Q: What surface does this nanobody cover on its target, a type II toxin-antitoxin system HicA family toxin from Sphingobacterium?

The target is: MISFTQYNLDKIESLFNDLGYKVRYEKGNFKTGACVIQNSKVIVVNRFSNLEIKILSLIQLLKDFDLEKGQLDEKQHIFFKSLIKITV

The starting binder is: EVQLVESGGGLVQAGGSLRLSCAASGRTDDILNTGWFRQAPGKERTFVARIISNTGKTYYADSVKGRFTISRDNAKNTVYLQMNSLKPEDTAIYYCAALVAVRLTKLYTYWGQGTQVTVSS

Here is the predicted structure of the unmutated complex.
């Protein structure tokens, strides 16, 4: 289980940044969850969602990722694996 | 799809330098990051360095920090690996790899054919 803190949100954001995504926090009309991929390289997170919703929505997005070994460095890969095991 | 062509490998004495190039062509706008991996004889392929397309932020394996520098020339769609203070342990086939977002959450890694680097003592 992950704590729903700003520290952990920052770590999850860093994981997306290390892949090459840009993470933005904006208000808007979200049809599913609290985050969306706006184009191939930008993830938009609902600015007004609380930390729990932001974190769980980003974890759910990561569960949809089809990552191969080597696409993240070792520390980030271990973190990714720990995140996708979390029930959302 | 993306095609990657490495160049710049060769034989060099310990303490020497080489500069590897990785030229990308095809649908390069979807590249999230580009990096270098290496495979020594009898060993698994390991991470060397990576550069993020949209920020230019760089990442290095501990074994090469301070000796290797990754950079890119956006106008040429080319990523470079400057390798200084080379050691016999750096001997390997060096592969360029590009992580591409082919759709929403579907990512694919494109690999070059590799270039041999041999460091003699």
């Amino acid at each position: 289980m992950i704590s729903f803190t700003q520290y952990n949100l920052d770590k999850i954001e860093s994981l997306f940044n290390d892949l090459g995504y840009k993470v933005r926090y904006e208000k808007g009309n979200f049809k599913t969850g609290a985050c969306v991929i706006q184009n191939s390289k930008v993830i938009v997170v609902n600015r007004f969602s609380n930390l729990e919703i932001k974190i769980l929505s980003l974890i759910q997005l990561l569960k949809d990722f089809d990552l191969e070994k080597g696409q993240l460095d070792e520390k980030q890969h271990i973190f990714f694996k720990s995140l996708i095991k979390i029930t959302v | 799809e993306v095609q990657l062509v490495e160049s710049g490998g060769g034989l060099v004495q310990a303490g020497g330098s080489l500069r590897l190039s990785c030229a990308a062509s095809g649908r390069t706008d979807d590249i999230l990051n580009t990096g270098w991996f290496r495979q020594a004889p009898g060993k698994e392929r390991t991470f060397v360095a990576r550069i993020i397309s949209n920020t230019g932020k760089t990442y290095y394996a501990d074994s090469v920090k301070g000796r290797f520098t990754i950079s890119r020339d956006n106008a040429k769609n080319t990523v470079y690996l400057q390798m200084n203070s080379l050691k016999p342990e750096d001997t390997a086939i060096y592969y360029c790899a590009a992580l591409v977002a082919v759709r929403l959450t579907k990512l694919y890694t494109y690999w070059g054919q590799g270039t041999q680097v041999t460091v003699s003592s």

A: Numbering each chain sequentially, it covers target residues D18 to Y21, where a helix runs into a loop, along with S40, K41 and much of the stretch from D64 to L72. All structures and binding outcomes here are computed predictions, not measurements.

Q: The first step is L32T. In CDR1, binder L32 rests against target G20, Y21 and K41. Does the edit reduce affinity?

A: Yes, predicted affinity falls sharply, so the starting design remains the reference, the best so far. T32 keeps target G20 and hydrogen-bonds to the L19 backbone but leaves Y21 and K41. Binder D29 and I31 also lose their backbone bonds to K41, suggesting that threonine is too short to brace this loop.

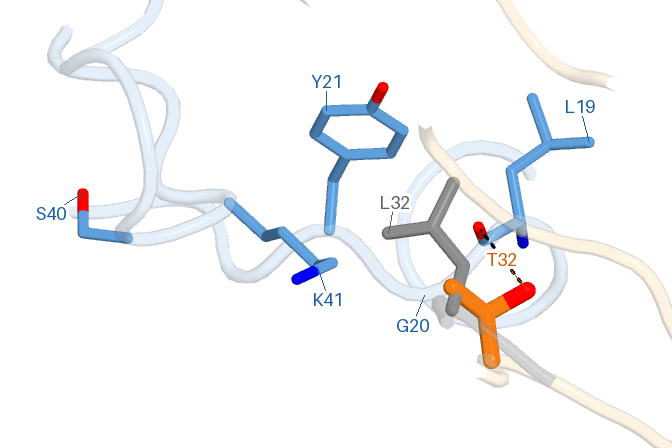
L32T is shown with the old side chain gray, the new one orange, and target L19, G20, Y21, S40 and K41 blue. In every panel, a dashed line is a polar contact in that particular model; the discussion ignores those that don't recur across predictions.

Q: Binder R103, in CDR3, has no stable contact with the target. Would an R103S variant lose grip?

A: No, its modelled grip stays about the same, and the edit is not kept. Serine finds no lasting partner either.

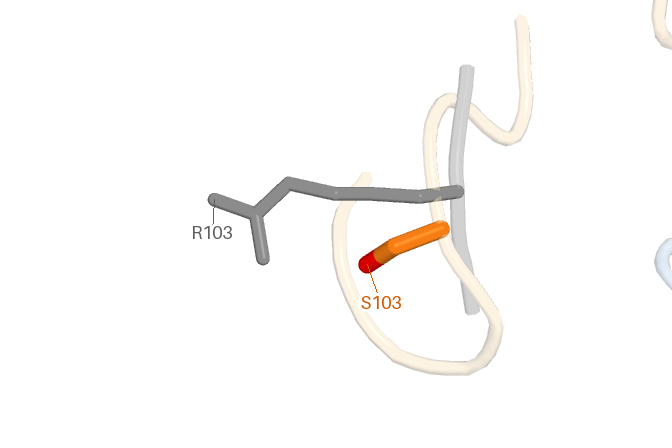
R103S is shown with no target residue near enough to draw.

Q: Binder N33, in CDR1, hydrogen-bonds to the backbone of target L19. Would N33L be preferred over the reference?

A: No, the reference is predicted to bind far better. The variant cannot be placed reliably on the target, perhaps because leucine's side chain offers no hydrogen bond to the target backbone.

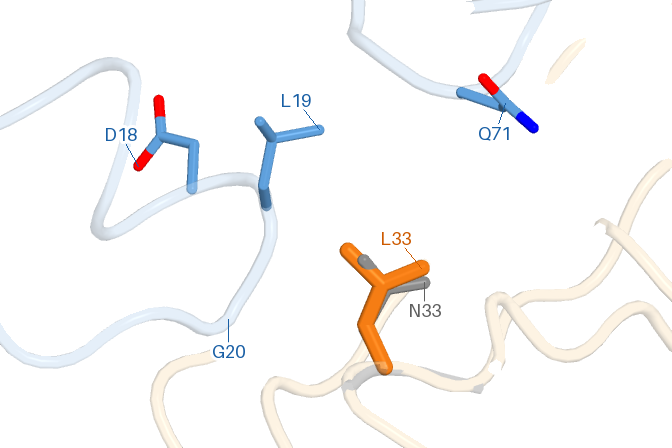
N33L is laid onto the earlier design's pose beside target D18, L19, G20 and Q71.

Q: In CDR1, binder D29 makes a backbone hydrogen bond to target K41. After D29S, does the binder attach better?

A: No, it is expected to attach about as before, so D29 stays. Serine keeps the bond, presumably because it does not require the acidic side chain.

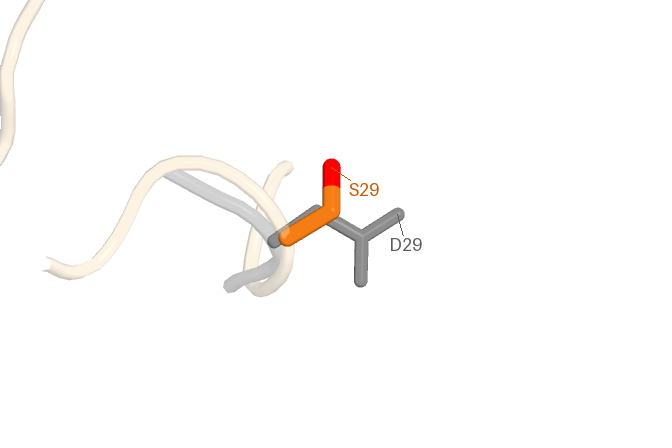
D29S appears with no target residue within drawing range.

Q: Binder R50, in CDR2, hydrogen-bonds to the backbone of target G70 and lies against L72. Does R50F reduce affinity?

A: Yes, computed affinity drops steeply. F50 touches target D18 instead, and binder D29 and I31 lose their bonds to target K41. The ring cannot replace arginine's hydrogen bond, which may anchor the wider interface.

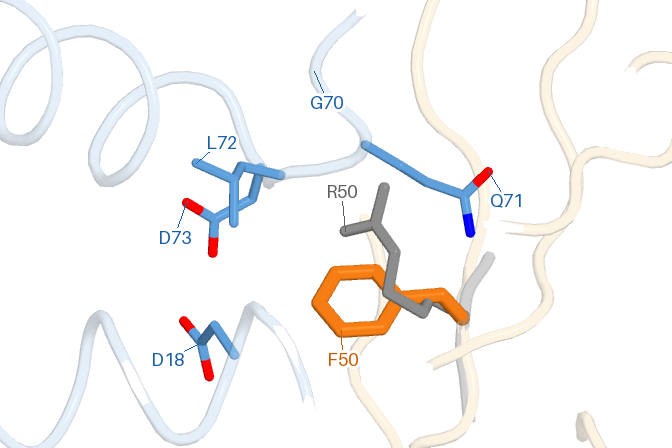
R50F is shown with target D18, G70, Q71, L72 and D73.

Q: Binder L99, in CDR3, leans on target Q71. Would an L99F variant lose grip?

A: Yes, its predicted grip loosens. F99 touches both G70 and Q71 on the target, but binder I31 loses its bond to target K41. The larger ring may nudge the binder out of position despite adding contact locally.

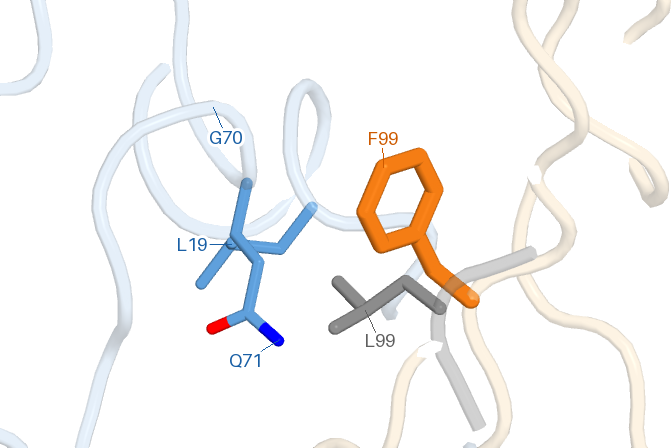
L99F is shown beside target L19, G70 and Q71.

Q: Binder A101, also in CDR3, touches target S40. Would A101I be preferred for engaging the target?

A: Yes, it is predicted to bind better and becomes the reference. I101 keeps target S40 and reaches Y21, while binder I52 gains contact with target G20. The larger hydrophobic side chain probably fills space beside the tyrosine.

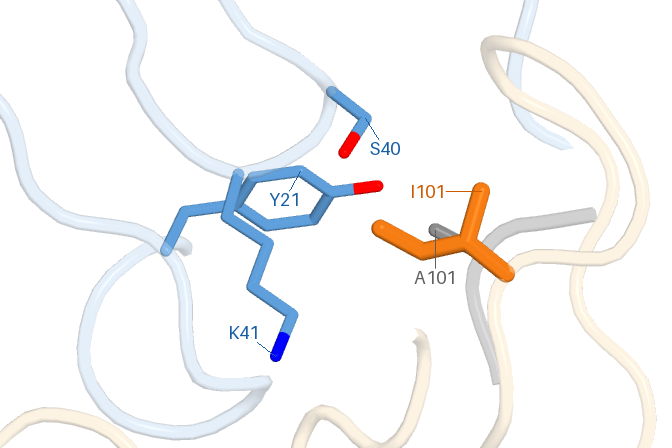
A101I is shown with target Y21, S40 and K41.

Q: With I101 in place, binder R103 still has no regular partner on the target. Does the binder attach better after R103S?

A: No, it is modelled to attach less well, so R103 stays. S103 makes no stable contact, and among shifts elsewhere, binder T105 loses its bond to target D64 and binder L107 leaves target L67. The effect may be indirect, through the shape of CDR3.

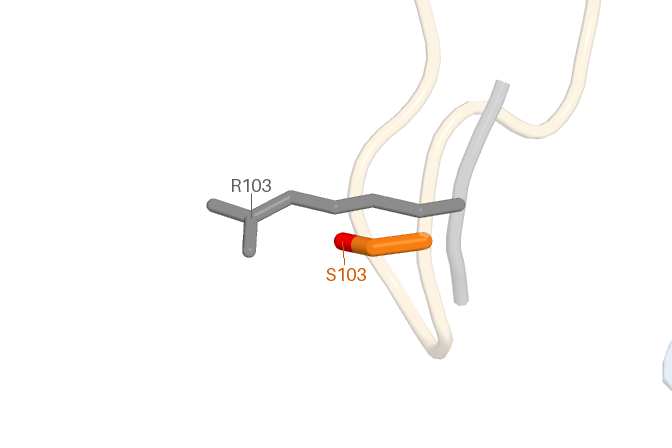
R103S is shown without target residues, as none is close enough.

Q: Binder R50 still bonds to the backbone of target G70. Does R50Q reduce affinity?

A: Yes, predicted affinity decreases greatly, and no dependable binding arrangement emerges. Glutamine can donate hydrogen bonds, so arginine's reach or positive charge is probably what is missing.

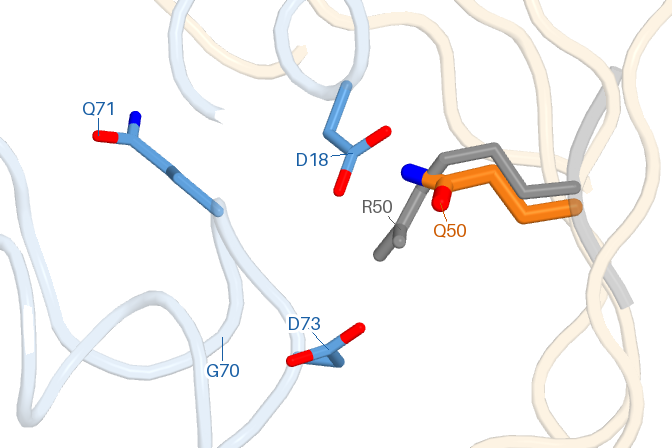
R50Q is shown with target D18, G70, Q71 and D73.

Q: Binder L32 still nestles against target G20, Y21 and K41. Would an L32F variant lose grip?

A: Yes, its computed grip loosens drastically, and its position on the target is uncertain. Phenylalanine is hydrophobic too, so size or shape is the likely problem.

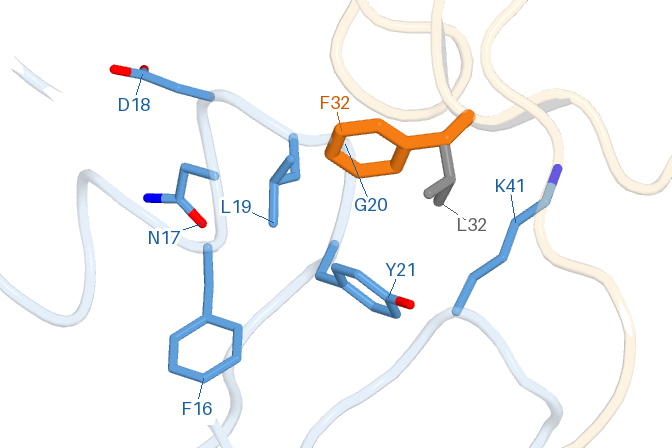
L32F is laid onto the earlier design's pose near target F16 through Y21 and K41.

Q: Binder Y59, in CDR2, presses against target D18 and hydrogen-bonds to it. Would Y59I be preferred?

A: No, neither is predicted to bind better, and Y59 stays. I59 only grazes target D18 and D73. However, binder K57 forms a salt bridge with D18 and binder I52 touches it, which may compensate.

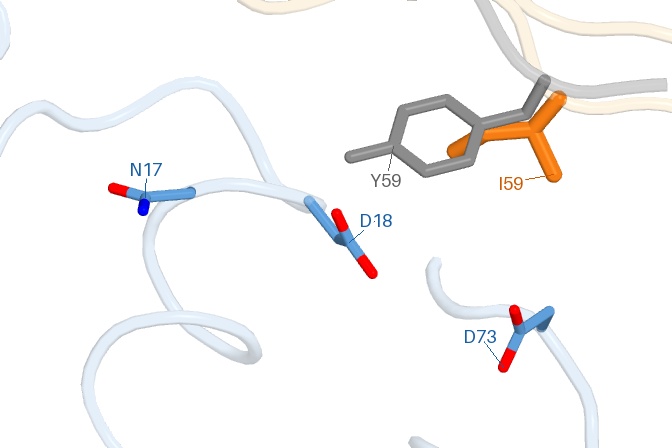
Y59I is shown beside target N17, D18 and D73.

Q: What about L32Y, replacing the binder leucine that contacts target G20, Y21 and K41? Does the binder attach better?

A: No, it is expected to attach far less well, with no trustworthy placement. Alongside the threonine and phenylalanine results, this suggests a niche closely fitted to leucine.

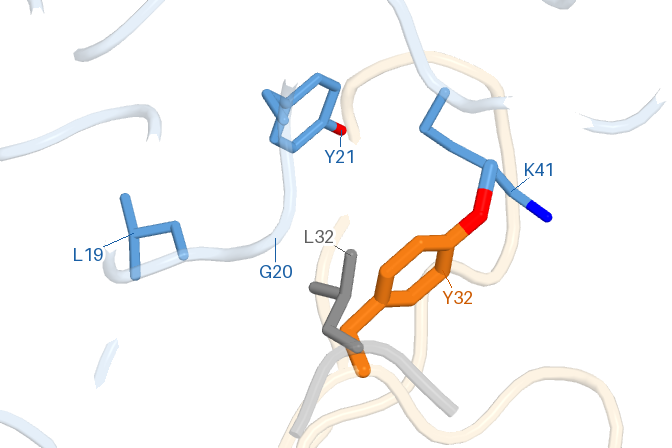
L32Y is shown with target L19, G20, Y21 and K41.

Q: Binder D29 still holds target K41 through a backbone bond. Does D29F reduce affinity?

A: Yes, modelled affinity falls a long way. F29 keeps that bond, and the contacts do not explain the drop.

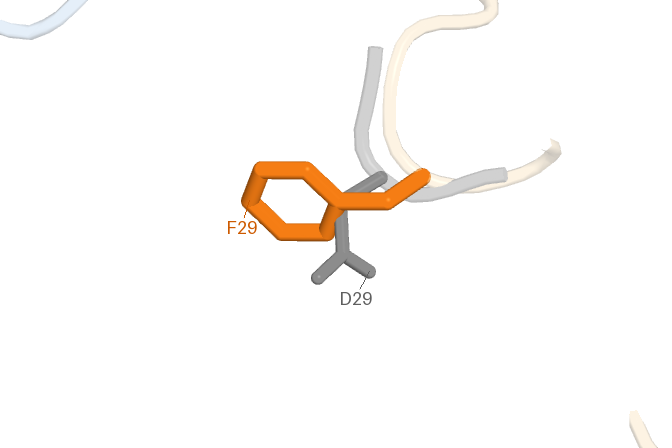
D29F is shown with no target residue close enough to include.

Q: Binder N33 still bonds to the backbone of target L19. Would an N33H variant lose grip?

A: No, its predicted grip tightens, making it the reference. H33 rests against target L19 and Q71 and hydrogen-bonds to the Q71 backbone. Among other shifts, binder L104 meets target Q38 and binder I101 leaves target S40. Histidine may succeed by combining a packing surface with the hydrogen bonding that leucine lacks.

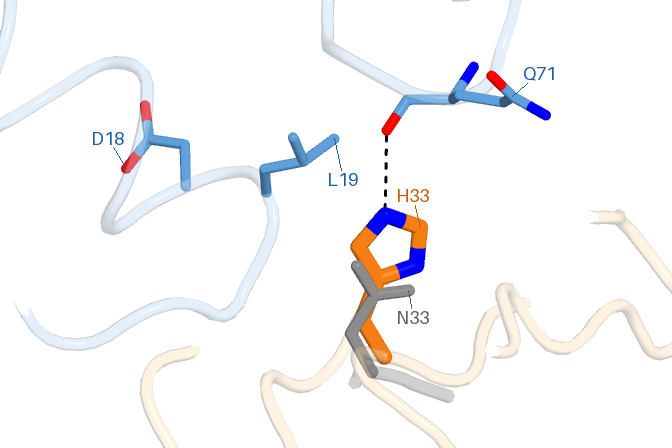
N33H is shown beside target D18, L19 and Q71.

Q: On this reference, binder D29 retains its backbone bond to target K41. Is attachment better after D29S?

A: No, predicted attachment is much the same, and the edit is not carried forward. The bond persists, again suggesting that the charge is dispensable.

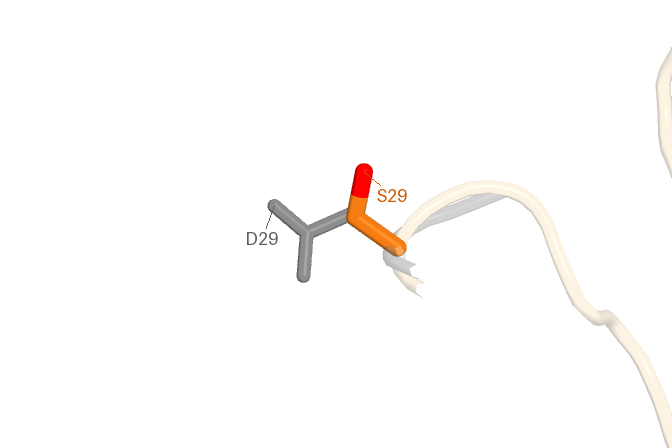
D29S is shown with no target residue near enough to appear.

Q: R50S replaces the binder arginine bonded to the backbone of target G70. Does it reduce affinity?

A: Yes, computed affinity is far lower. S50 makes no lasting contact with the target, probably because serine cannot span the gap.

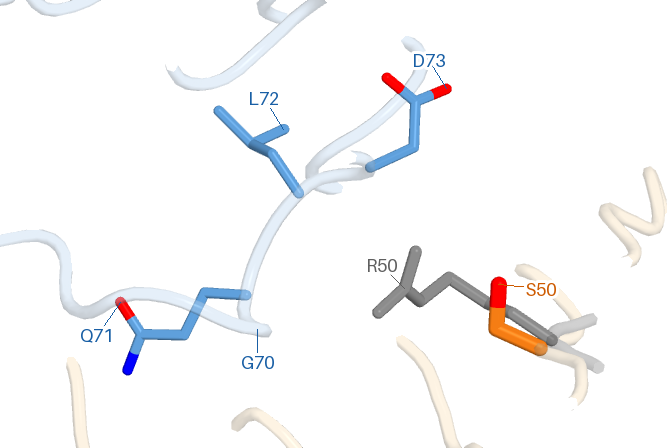
R50S is shown with target G70, Q71, L72 and D73.

Q: Which design comes out best overall?

A: The one carrying A101I and N33H. Its interface is modelled with confidence, and it is predicted to bind far better than the start.

Its sequence is: EVQLVESGGGLVQAGGSLRLSCAASGRTDDILHTGWFRQAPGKERTFVARIISNTGKTYYADSVKGRFTISRDNAKNTVYLQMNSLKPEDTAIYYCAALVIVRLTKLYTYWGQGTQVTVSS

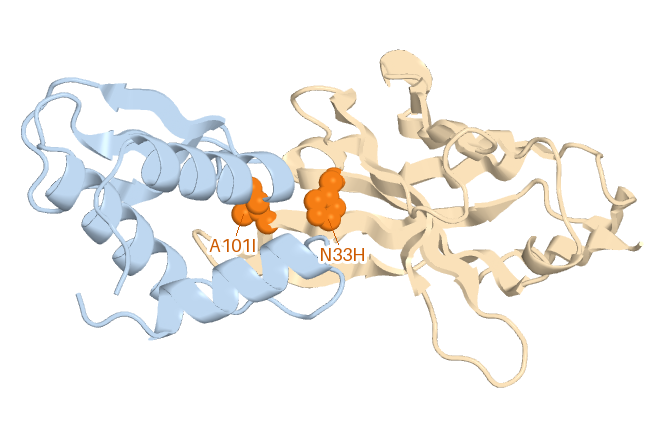
The final complex shows the target in pale blue and the binder in pale orange, with the N33H and A101I side chains as orange spheres.

Q: What does this target want from a binder?

A: The predictions favor hydrogen bonds to its backbone, supported by closely fitted packing. On the binder, that means arginine at 50 to reach target G70, histidine at 33 to engage target L19 and Q71, and leucine at 32 and isoleucine at 101 against target Y21 and K41. Leucine also suits binder position 99 better than phenylalanine does.

They disfavor threonine or aromatic rings at binder position 32, leucine at 33, phenylalanine at 29 and every replacement tried at 50. Serine at 29 and isoleucine at 59 are tolerated without gain. Once I101 is present, they favor keeping R103 over serine, even though it makes no stable contact with the target.